Client: The target is D-alanyl-D-alanine carboxypeptidase VanY, possibly one domain of it, and the binder is a 70-residue minibinder.
Target sequence: MDRAPEGKWIEKNAWKYGFILRYPSDKTDVTGIQYEPWHIRYVGLPHSTIMQKMNLALEEYLNYLKEEESISASIEGKKYTMSYYRFFQNKTMDVEIPLNEFREISVNNMDGVIMTTSS
Starting binder, the first baseline: QLVRYRFPSPGSLSSLIRRILASATAIAAAMRDGRVDIVIEAPLGEDELRDVFARWSRELEREFRRLARQ

Modelled complex:
């Protein structure tokens, strides 16, 4: 009988490194794809941590951010703010950010970017 | 304060993608929707998984930060 200990390690640990399982076993209805324990997606911190804690597939997390437009989370004493902006790929945009905050920008699946700042 | 953001082109990560594929633990890597997907060849031990995930994480974080500041 084939066991997949690397799949179990990935489920428990990948989020610590900014990775998610792209197609989790309990999200087939959302992703449309069967469980693939070997398929990971880099989303970065704090996104992977939030998705793990809220048990969200990528599609669910992106919709959540799109609907909320901005969320905050405290993780290991650091406060993060994630803001969703509509953006057409392969173009530039001007983004307002708070002064004195570290910034990181990541893209979403299709029609926007997520600005992540931390203090 | 306004900061101009430029979306990275699909090819801007091609050398990083090649390095991930050369790591011997990945059998595919590609940019998908502005992010990076990796398919891992099994089996691997926990120490090996920890090492490659930590290395990939550092390299990806560095590259995406660099691109976001361009």
């Amino acid at each position: 009988m084939d066991r997949a200990p690397e799949g179990k390690w990935i489920e428990k640990n990948a989020w610590k490194y900014g990775f998610i399982l792209r197609y989790p076993s309990d999200k087939t209805d959302v992703t449309g794809i069967q469980y693939e324990p070997w398929h990971i997606r880099y989303v970065g911190l704090p996104h992977s941590t939030i998705m793990q804690k809220m048990n969200l597939a990528l599609e669910e997390y992106l919709n959540y951010l799109k609907e909320e437009e901005s969320i905050s989370a405290s993780i290991e004493g650091k406060k993060y703010t994630m803001s969703y902006y509509r953006f057409f790929q392969n173009k530039t945009m001007d983004v307002e950010i708070p002064l004195n905050e570290f910034r990181e920008i990541s893209v979403n699946n299709m029609d926007g970017v997520i600005m992540t700042t931390s203090s | 304060q306004l900061v101009r953001y430029r979306f990275p082109s699909p090819g801007s990560l091609s050398s990083l993608i090649r390095r991930i594929l050369a790591s011997a633990t990945a059998i595919a890597a590609a940019m998908r929707d502005g992010r990076v997907d990796i398919v891992i060849e099994a089996p691997l031990g926990e120490d090996e998984l920890r090492d490659v995930f930590a290395r990939w994480s550092r390299e990806l974080e560095r590259e995406f930060r660099r691109l976001a500041r361009q």
Every structure and outcome discussed here is computed; none of these binders has been made or tested in a laboratory. What does Y5F + P10L do, with Tyr5 on the binder's strand 1 and Pro10 in the loop after it?

Consultant: This variant is far inferior by the score, so the baseline stays. In the baseline, Tyr5 pairs through its backbone with target Met93 and its side chain rests against target Ile105, while Pro10 has no steady contact. Neither new side chain is placed reliably. Phenylalanine keeps the ring and loses only the hydroxyl, and leucine removes proline's stiffness from the loop. The contacts don't explain so large a drop, or say which change causes it.

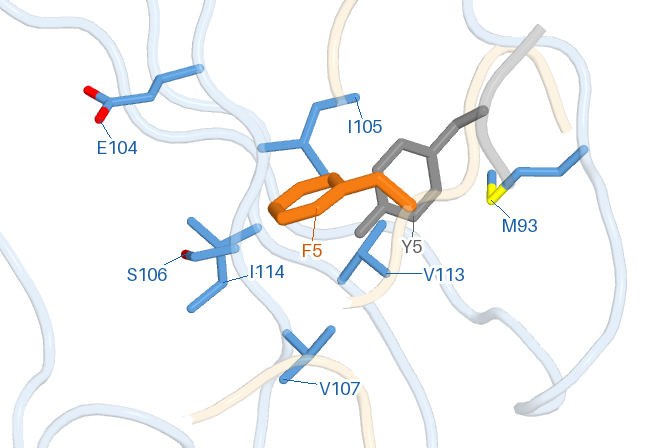
Close-up of Y5F laid onto the earlier design's pose, with the old side chain gray, the new one orange, and target residues including Met93, Ile105 and Val107 blue. In every panel, a dashed line is a polar contact in that particular model; some don't hold up in repeat predictions, and the text doesn't count them.

Client: And L2M + I40V, one change on strand 1 and one on strand 3?

Consultant: It is predicted to be deleterious, though not drastically. Leu2 lies along target Asp94 and Glu96. Binder Ile40 pairs by backbone with target Trp38 and touches target Ile40. The model gives no dependable position for either replacement. Valine is shorter than isoleucine, so it may fill the space near target Ile40 less well, but the L2M change could matter too.

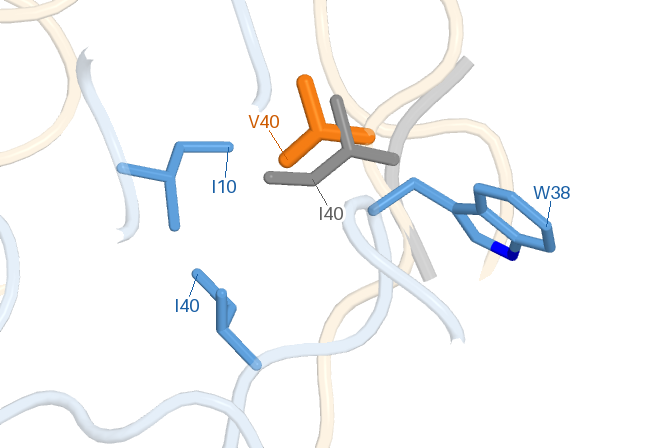
Close-up of I40V, with target Ile10, Trp38 and Ile40.

Client: What about R6H + G34M? Arg6 ends strand 1, and Gly34 is in the loop before strand 3.

Consultant: The prediction is strongly damaging. Arg6 rests on target Thr92, and Gly34 comes only lightly near target Val107. How the new residues would sit is unclear. Methionine is much bulkier than glycine, so crowding beside the target is one plausible cause, with R6H not ruled out.

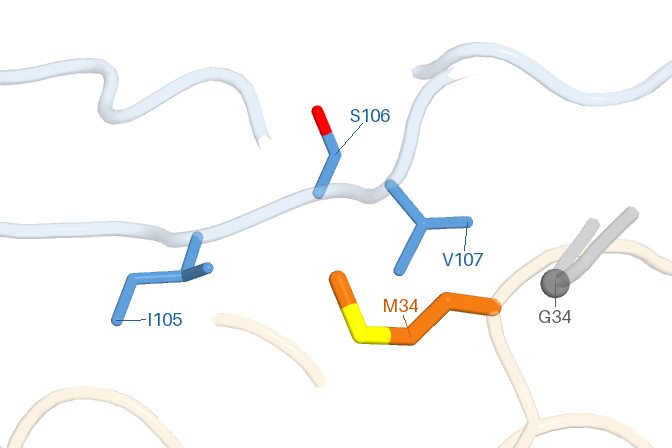
Close-up of G34M laid onto the earlier design's pose, with target Ile105, Ser106 and Val107.

Client: Then E41L + S57R, in the loop before helix 2 and on helix 2 itself?

Consultant: By the score, this variant is far inferior to the baseline. Glu41 has no steady target contact. Ser57 does: its side chain hydrogen-bonds to the backbone of target Tyr17 and lies against that residue. Neither replacement has a trustworthy modelled contact. Arginine is far larger than serine, so it probably can't occupy the same close spot, though the pair hides how much E41L contributes.

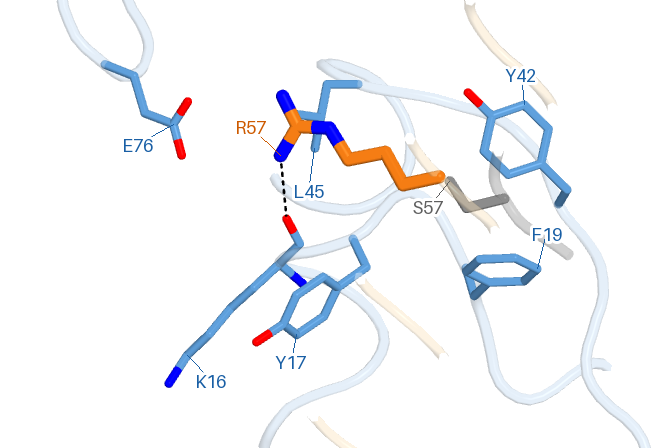
Close-up of S57R, with target residues including Lys16, Tyr17, Phe19 and Tyr42.

Client: How does Q1L + F53W fare, at the start of strand 1 and in helix 2?

Consultant: Badly: it is predicted to be highly deleterious. Gln1 pairs by backbone with target Ile97 and touches target Leu99. Phe53 is surrounded by target Trp9, Ile10, Ala14, Tyr17, Phe19 and Ile40. The variant's own contacts can't be read with confidence. Tryptophan is aromatic too, but larger, and may not fit among so many neighbors. The Q1L change remains a possible contributor.

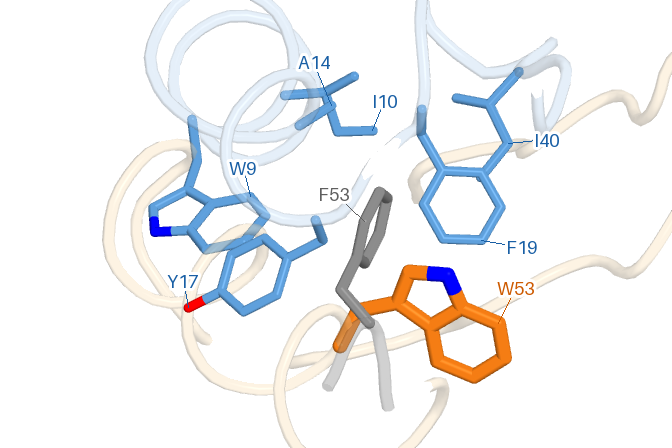
Close-up of F53W laid onto the earlier design's pose, with target Trp9, Ile10, Ala14, Tyr17, Phe19 and Ile40.

Client: Consider I38Y + E46F, on strand 3 and helix 2.

Consultant: This one is predicted to be severely damaging. Ile38 pairs by backbone with target Ile40, and its side chain touches that residue and target Phe19. Glu46 lies against target Trp9. No firm placement emerges for Tyr38 or Phe46. Tyrosine is larger than isoleucine and carries a polar hydroxyl, which may suit this apolar spot poorly; E46F can't be separated from it.

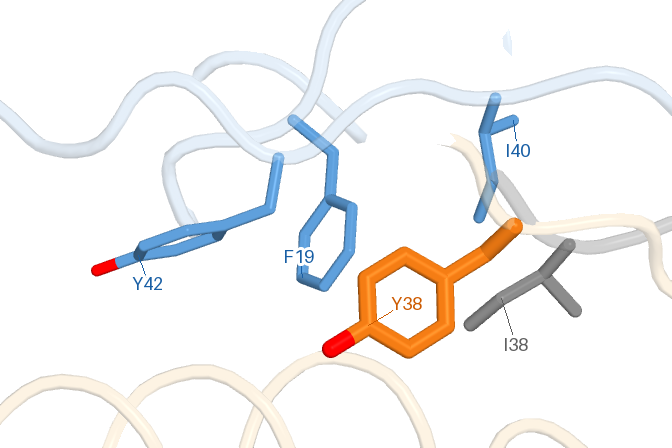
Close-up of I38Y, with target Phe19, Ile40 and Tyr42.

Client: What is predicted for I40Q + R65H, on strand 3 and near the end of helix 2?

Consultant: A result far inferior to the baseline. Binder Ile40 has the backbone pairing with target Trp38 and the contact with target Ile40 already described, and Arg65 rests on target Phe102. The new contacts are too uncertain to interpret. Glutamine's polar side chain is probably a poor match for target Ile40, but R65H may share the blame.

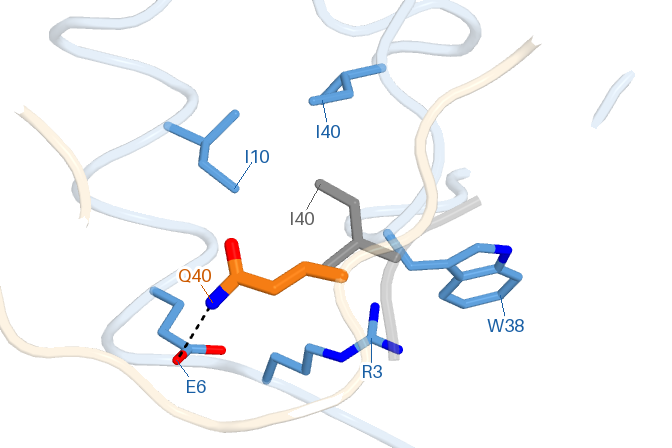
Close-up of I40Q, with target Arg3, Glu6, Ile10, Trp38 and Ile40.

Client: And I40L + E61N, again on strand 3 and helix 2?

Consultant: This variant is superior by the score and becomes the baseline, carrying both changes forward. Leu40 keeps the backbone pairing with target Trp38 and now touches target Ile10 instead of target Ile40. Glu61 had sat near target Glu104, negative beside negative; Asn61 has only a light contact with target Tyr42. Removing that repulsion may help, as may leucine's new contact. Elsewhere, Val3 loses target Arg103 and Trp56 loses target Ile40, so the gain isn't a simple sum of contacts.

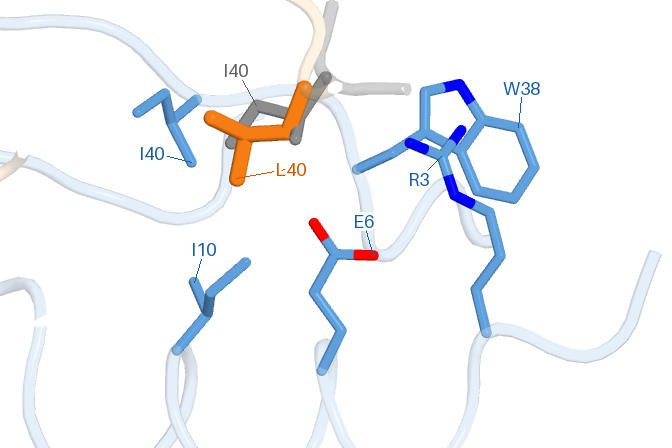
Close-up of I40L, with target Arg3, Glu6, Ile10, Trp38 and Ile40.

Client: On that new baseline, what about R4N + R65Q, on strand 1 and helix 2?

Consultant: The pair is predicted to be strongly deleterious. Arg4 forms a salt bridge with target Asp94, whereas Arg65 sits near target Arg103, another positive charge. The variant's pose is not reliable at either site. Asparagine is uncharged and can't keep the salt bridge, a likely cost, although the effect of R65Q isn't isolated.

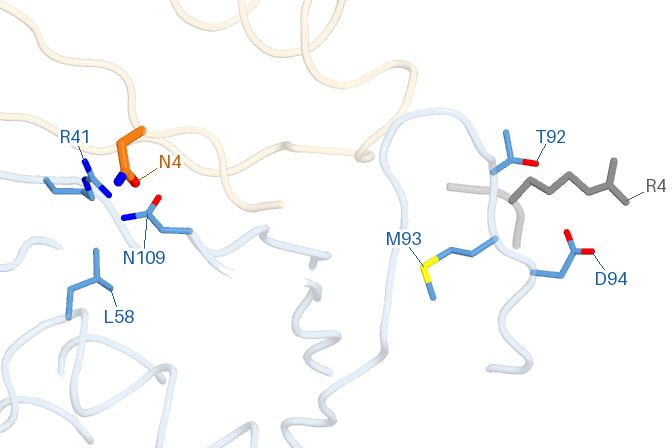
Close-up of R4N laid onto the earlier design's pose, with target residues including Arg41, Thr92, Asp94 and Asn109.

Client: L2S + A42L, on strand 1 and in the loop before helix 2?

Consultant: Far inferior by the score; the baseline holds. Leu2 lies against target Asp94, Val95 and Glu96, and Ala42 only grazes target Glu6. Where Ser2 and Leu42 would settle is uncertain. Serine is shorter and polar, so it likely gives up some of leucine's contact, but the larger residue at 42 could also disturb the loop.

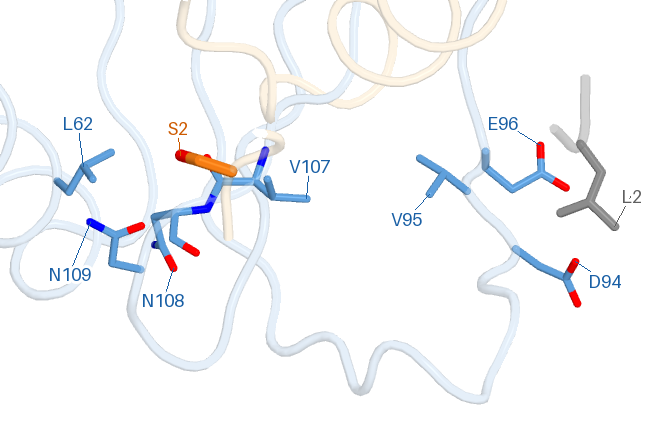
Close-up of L2S laid onto the earlier design's pose, with target residues including Asp94, Val95, Glu96 and Asn109.

Client: What happens with D33N + D37N, one just before strand 3 and one within it?

Consultant: The variant is predicted to be very damaging. Both aspartates form salt bridges with target Arg41. Asp33 also touches target Asn109, and Asp37 hydrogen-bonds to target His39. Neither asparagine is confidently positioned. Asparagine is close to aspartate in size but has no charge, so losing the attraction to Arg41 is the likeliest reason. The shares of the two sites remain unknown.

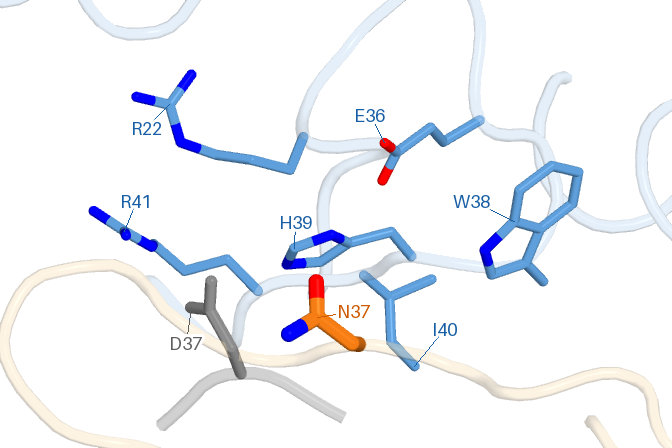
Close-up of D37N laid onto the earlier design's pose, with target residues including Trp38, His39, Ile40 and Arg41.

Client: E41I + R65Y, in the loop and on helix 2?

Consultant: It is predicted to be markedly deleterious. Glu41 has no steady contact in the baseline, and Arg65 is near the like-charged target Arg103. The model is unsure of both new side chains. On paper neither original residue looks essential, so the contacts don't explain the size of this loss.

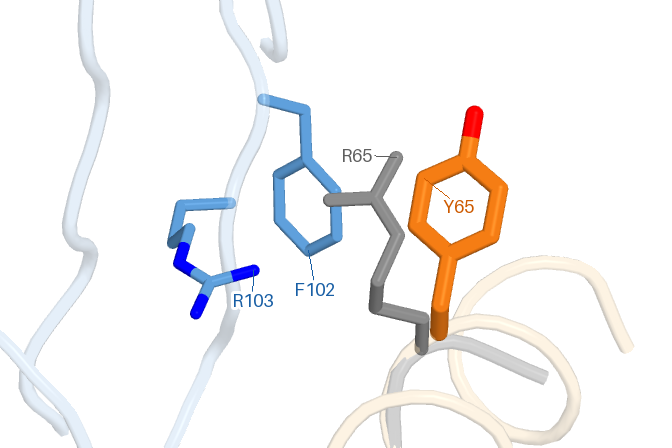
Close-up of R65Y, with target Phe102 and Arg103.

Client: How about E41M + A68R, with Ala68 close to the end of helix 2?

Consultant: Again the variant is far inferior by the score. Glu41 still lacks a steady partner, while Ala68 nestles against target Phe102. The predicted contacts of the replacements are not dependable. Arginine is much larger than alanine and may force the helix end away from the target, but E41M changes at the same time.

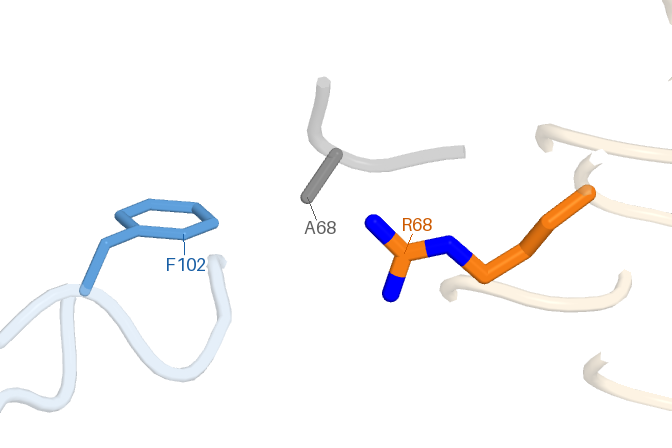
Close-up of A68R laid onto the earlier design's pose, with target Phe102.

Client: V3A + R6M, both on strand 1?

Consultant: This is predicted to be heavily damaging. Val3 pairs by backbone with target Val95 and its side chain touches target Ile97; Arg6 rests on target Thr92. Neither new residue gets a credible placement. Alanine is smaller than valine and probably leaves a gap by Ile97. Losing the arginine at 6 may add to the cost.

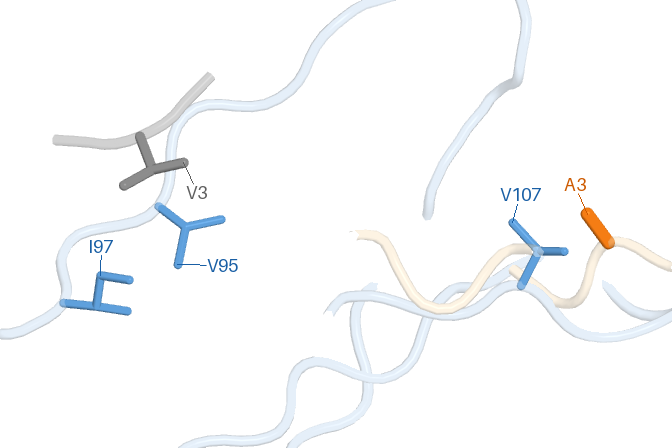
Close-up of V3A laid onto the earlier design's pose, with target Val95, Ile97 and Val107.

Client: What about Y5F + R35W, on strands 1 and 3?

Consultant: The variant is superior by the score, and both changes enter the baseline. Phe5 keeps the backbone pairing with target Met93 and touches Met93, Val95, Ile105 and Met115, giving up Tyr5's contact with Phe87. Arg35 had touched target Arg41 and Val43 and hydrogen-bonded to Val43's backbone and to Ser106. Trp35 trades those bonds for broad contact with Arg41, Tyr42, Val43, His47, Leu58, Ser106 and Ile114. The large aromatic surface may be what pays, though Y5F shares the credit. Val3 also regains target Arg103.

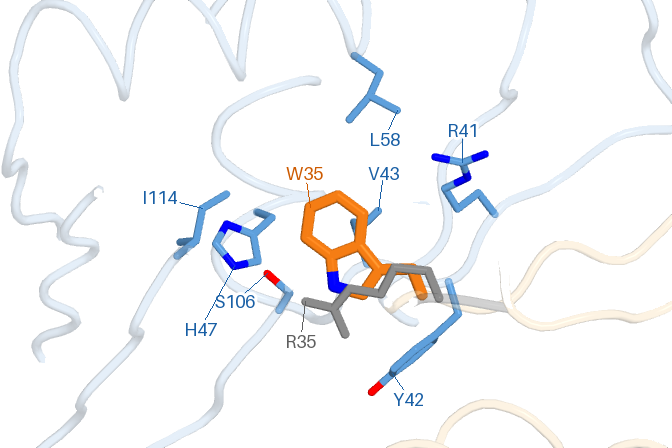
Close-up of R35W, with target Arg41, Tyr42, Val43, His47, Leu58, Ser106 and Ile114.

Client: From that baseline, E41N + N61R, in the loop and on helix 2?

Consultant: It is predicted to be advantageous, so Asn41 and Arg61 are carried forward. Glu41 had a slight contact with target Arg3, and Asn41 has none that lasts. Residue 61 stays only lightly in touch with target Tyr42 and Glu104. The clearer gain is next door, where Arg65 now forms a salt bridge with Glu104. Added positive charge near Glu104 plausibly helps, but E41N isn't separated from it. Leu40's backbone loses a hydrogen bond to target Arg3.

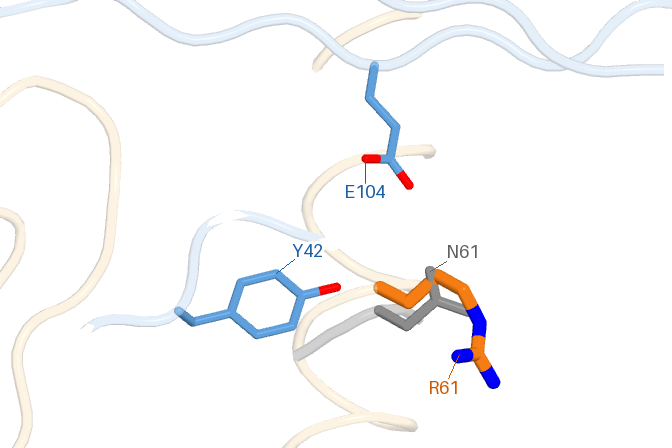
Close-up of N61R, with target Tyr42 and Glu104.

Client: And P10L + F64R, in the loop after strand 1 and on helix 2?

Consultant: Far inferior by the score, despite some new contacts. Leu10 reaches target Val107. Arg64 keeps Phe64's contact with target Tyr42 and adds hydrogen bonds to Val43's backbone and to Ser106. Meanwhile Trp35 loses target Tyr42, Leu58 and Leu62. The added polar bonds probably don't repay that lost apolar contact, though P10L may also contribute.

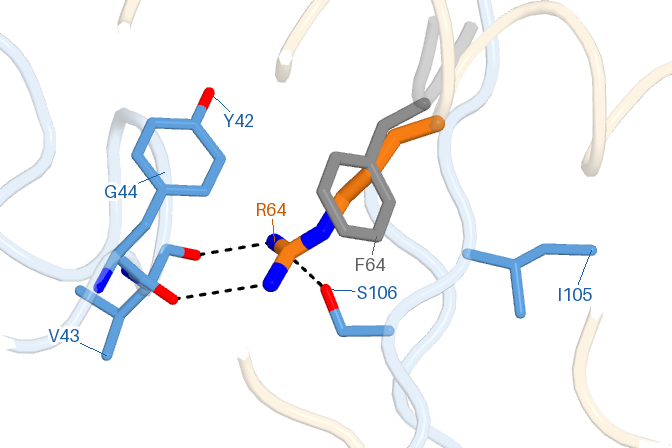
Close-up of F64R, with target Tyr42, Val43, Gly44, Ile105 and Ser106.

Client: D33K + A42P, in two separate loops?

Consultant: The prediction is strongly deleterious. Asp33 has its salt bridge with target Arg41 and touches Asn109, while Ala42 only brushes Glu6. The modelled interface is too uncertain to show what replaces them. Lysine puts a positive charge near Arg41, so repulsion in place of attraction is a likely cause; A42P may matter as well.

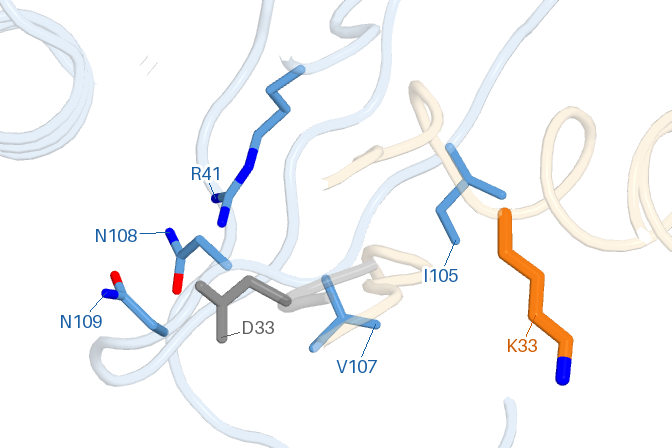
Close-up of D33K laid onto the earlier design's pose, with target Arg41, Ile105, Val107, Asn108 and Asn109.

Client: What does P8I + F53L do, in the loop after strand 1 and on helix 2?

Consultant: It is inferior by the score, by a plain margin, and the baseline stays. Pro8 has a slight contact with target Ile105; Ile8 touches Val107 instead. Leu53 keeps target Trp9, Ala14, Tyr17 and Phe19 but loses Ile10 and Ile40. Leucine is smaller than phenylalanine and has no ring, which probably explains the lost reach. Leu40's regained backbone hydrogen bond to Arg3 doesn't offset the drop.

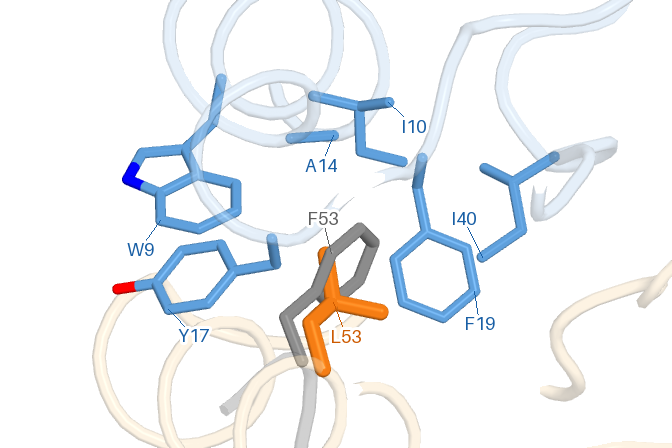
Close-up of F53L, with target Trp9, Ile10, Ala14, Tyr17, Phe19 and Ile40.

Client: Which design stands as the best, and how does it compare with the start?

Consultant: The baseline holding Y5F, R35W, I40L, E41N and E61R is the overall best, and it is far superior to the start by the score.
Best design: QLVRFRFPSPGSLSSLIRRILASATAIAAAMRDGWVDIVLNAPLGEDELRDVFARWSRELRREFRRLARQ

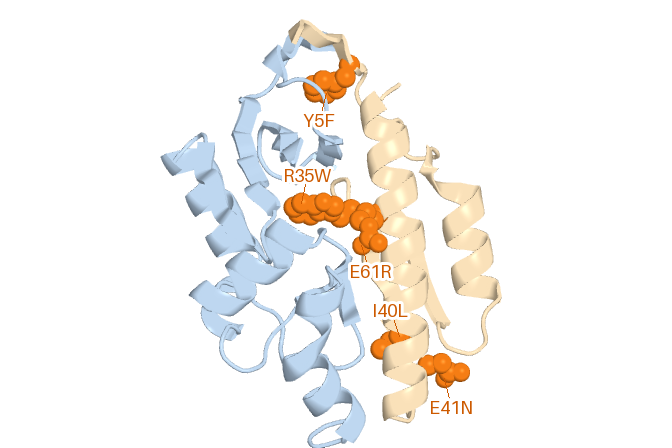
The whole final complex, with the target pale blue, the binder pale orange, and the side chains that differ from the start shown as orange spheres.

Client: So what does this target want from a binder?

Consultant: The predictions favor two binder strands that pair by backbone with the target, strand 1 along Met93 to Ile97 and strand 3 along Trp38 to Tyr42, with helix 2 covering the apolar surface beside them. Position 53 favors phenylalanine: both the larger tryptophan and the smaller leucine lose. Leucine looks best at 40, where valine and glutamine fail, and a broad aromatic at 35 and phenylalanine at 5 appear together in a winning variant. Isoleucine at 38 and phenylalanine at 64 also look worth keeping.

Charge should answer charge. Aspartates at 33 and 37 suit target Arg41, Arg4 suits Asp94, and positive residues at 61 and 65 suit Glu104. Small residues seem safest at 34, 57 and 68, where bulky replacements lose. Apolar residues at 41 and leucine at 10 are best avoided, though the contacts don't show why. Every variant here joins two changes, so each of these lessons is a lean, not a proof.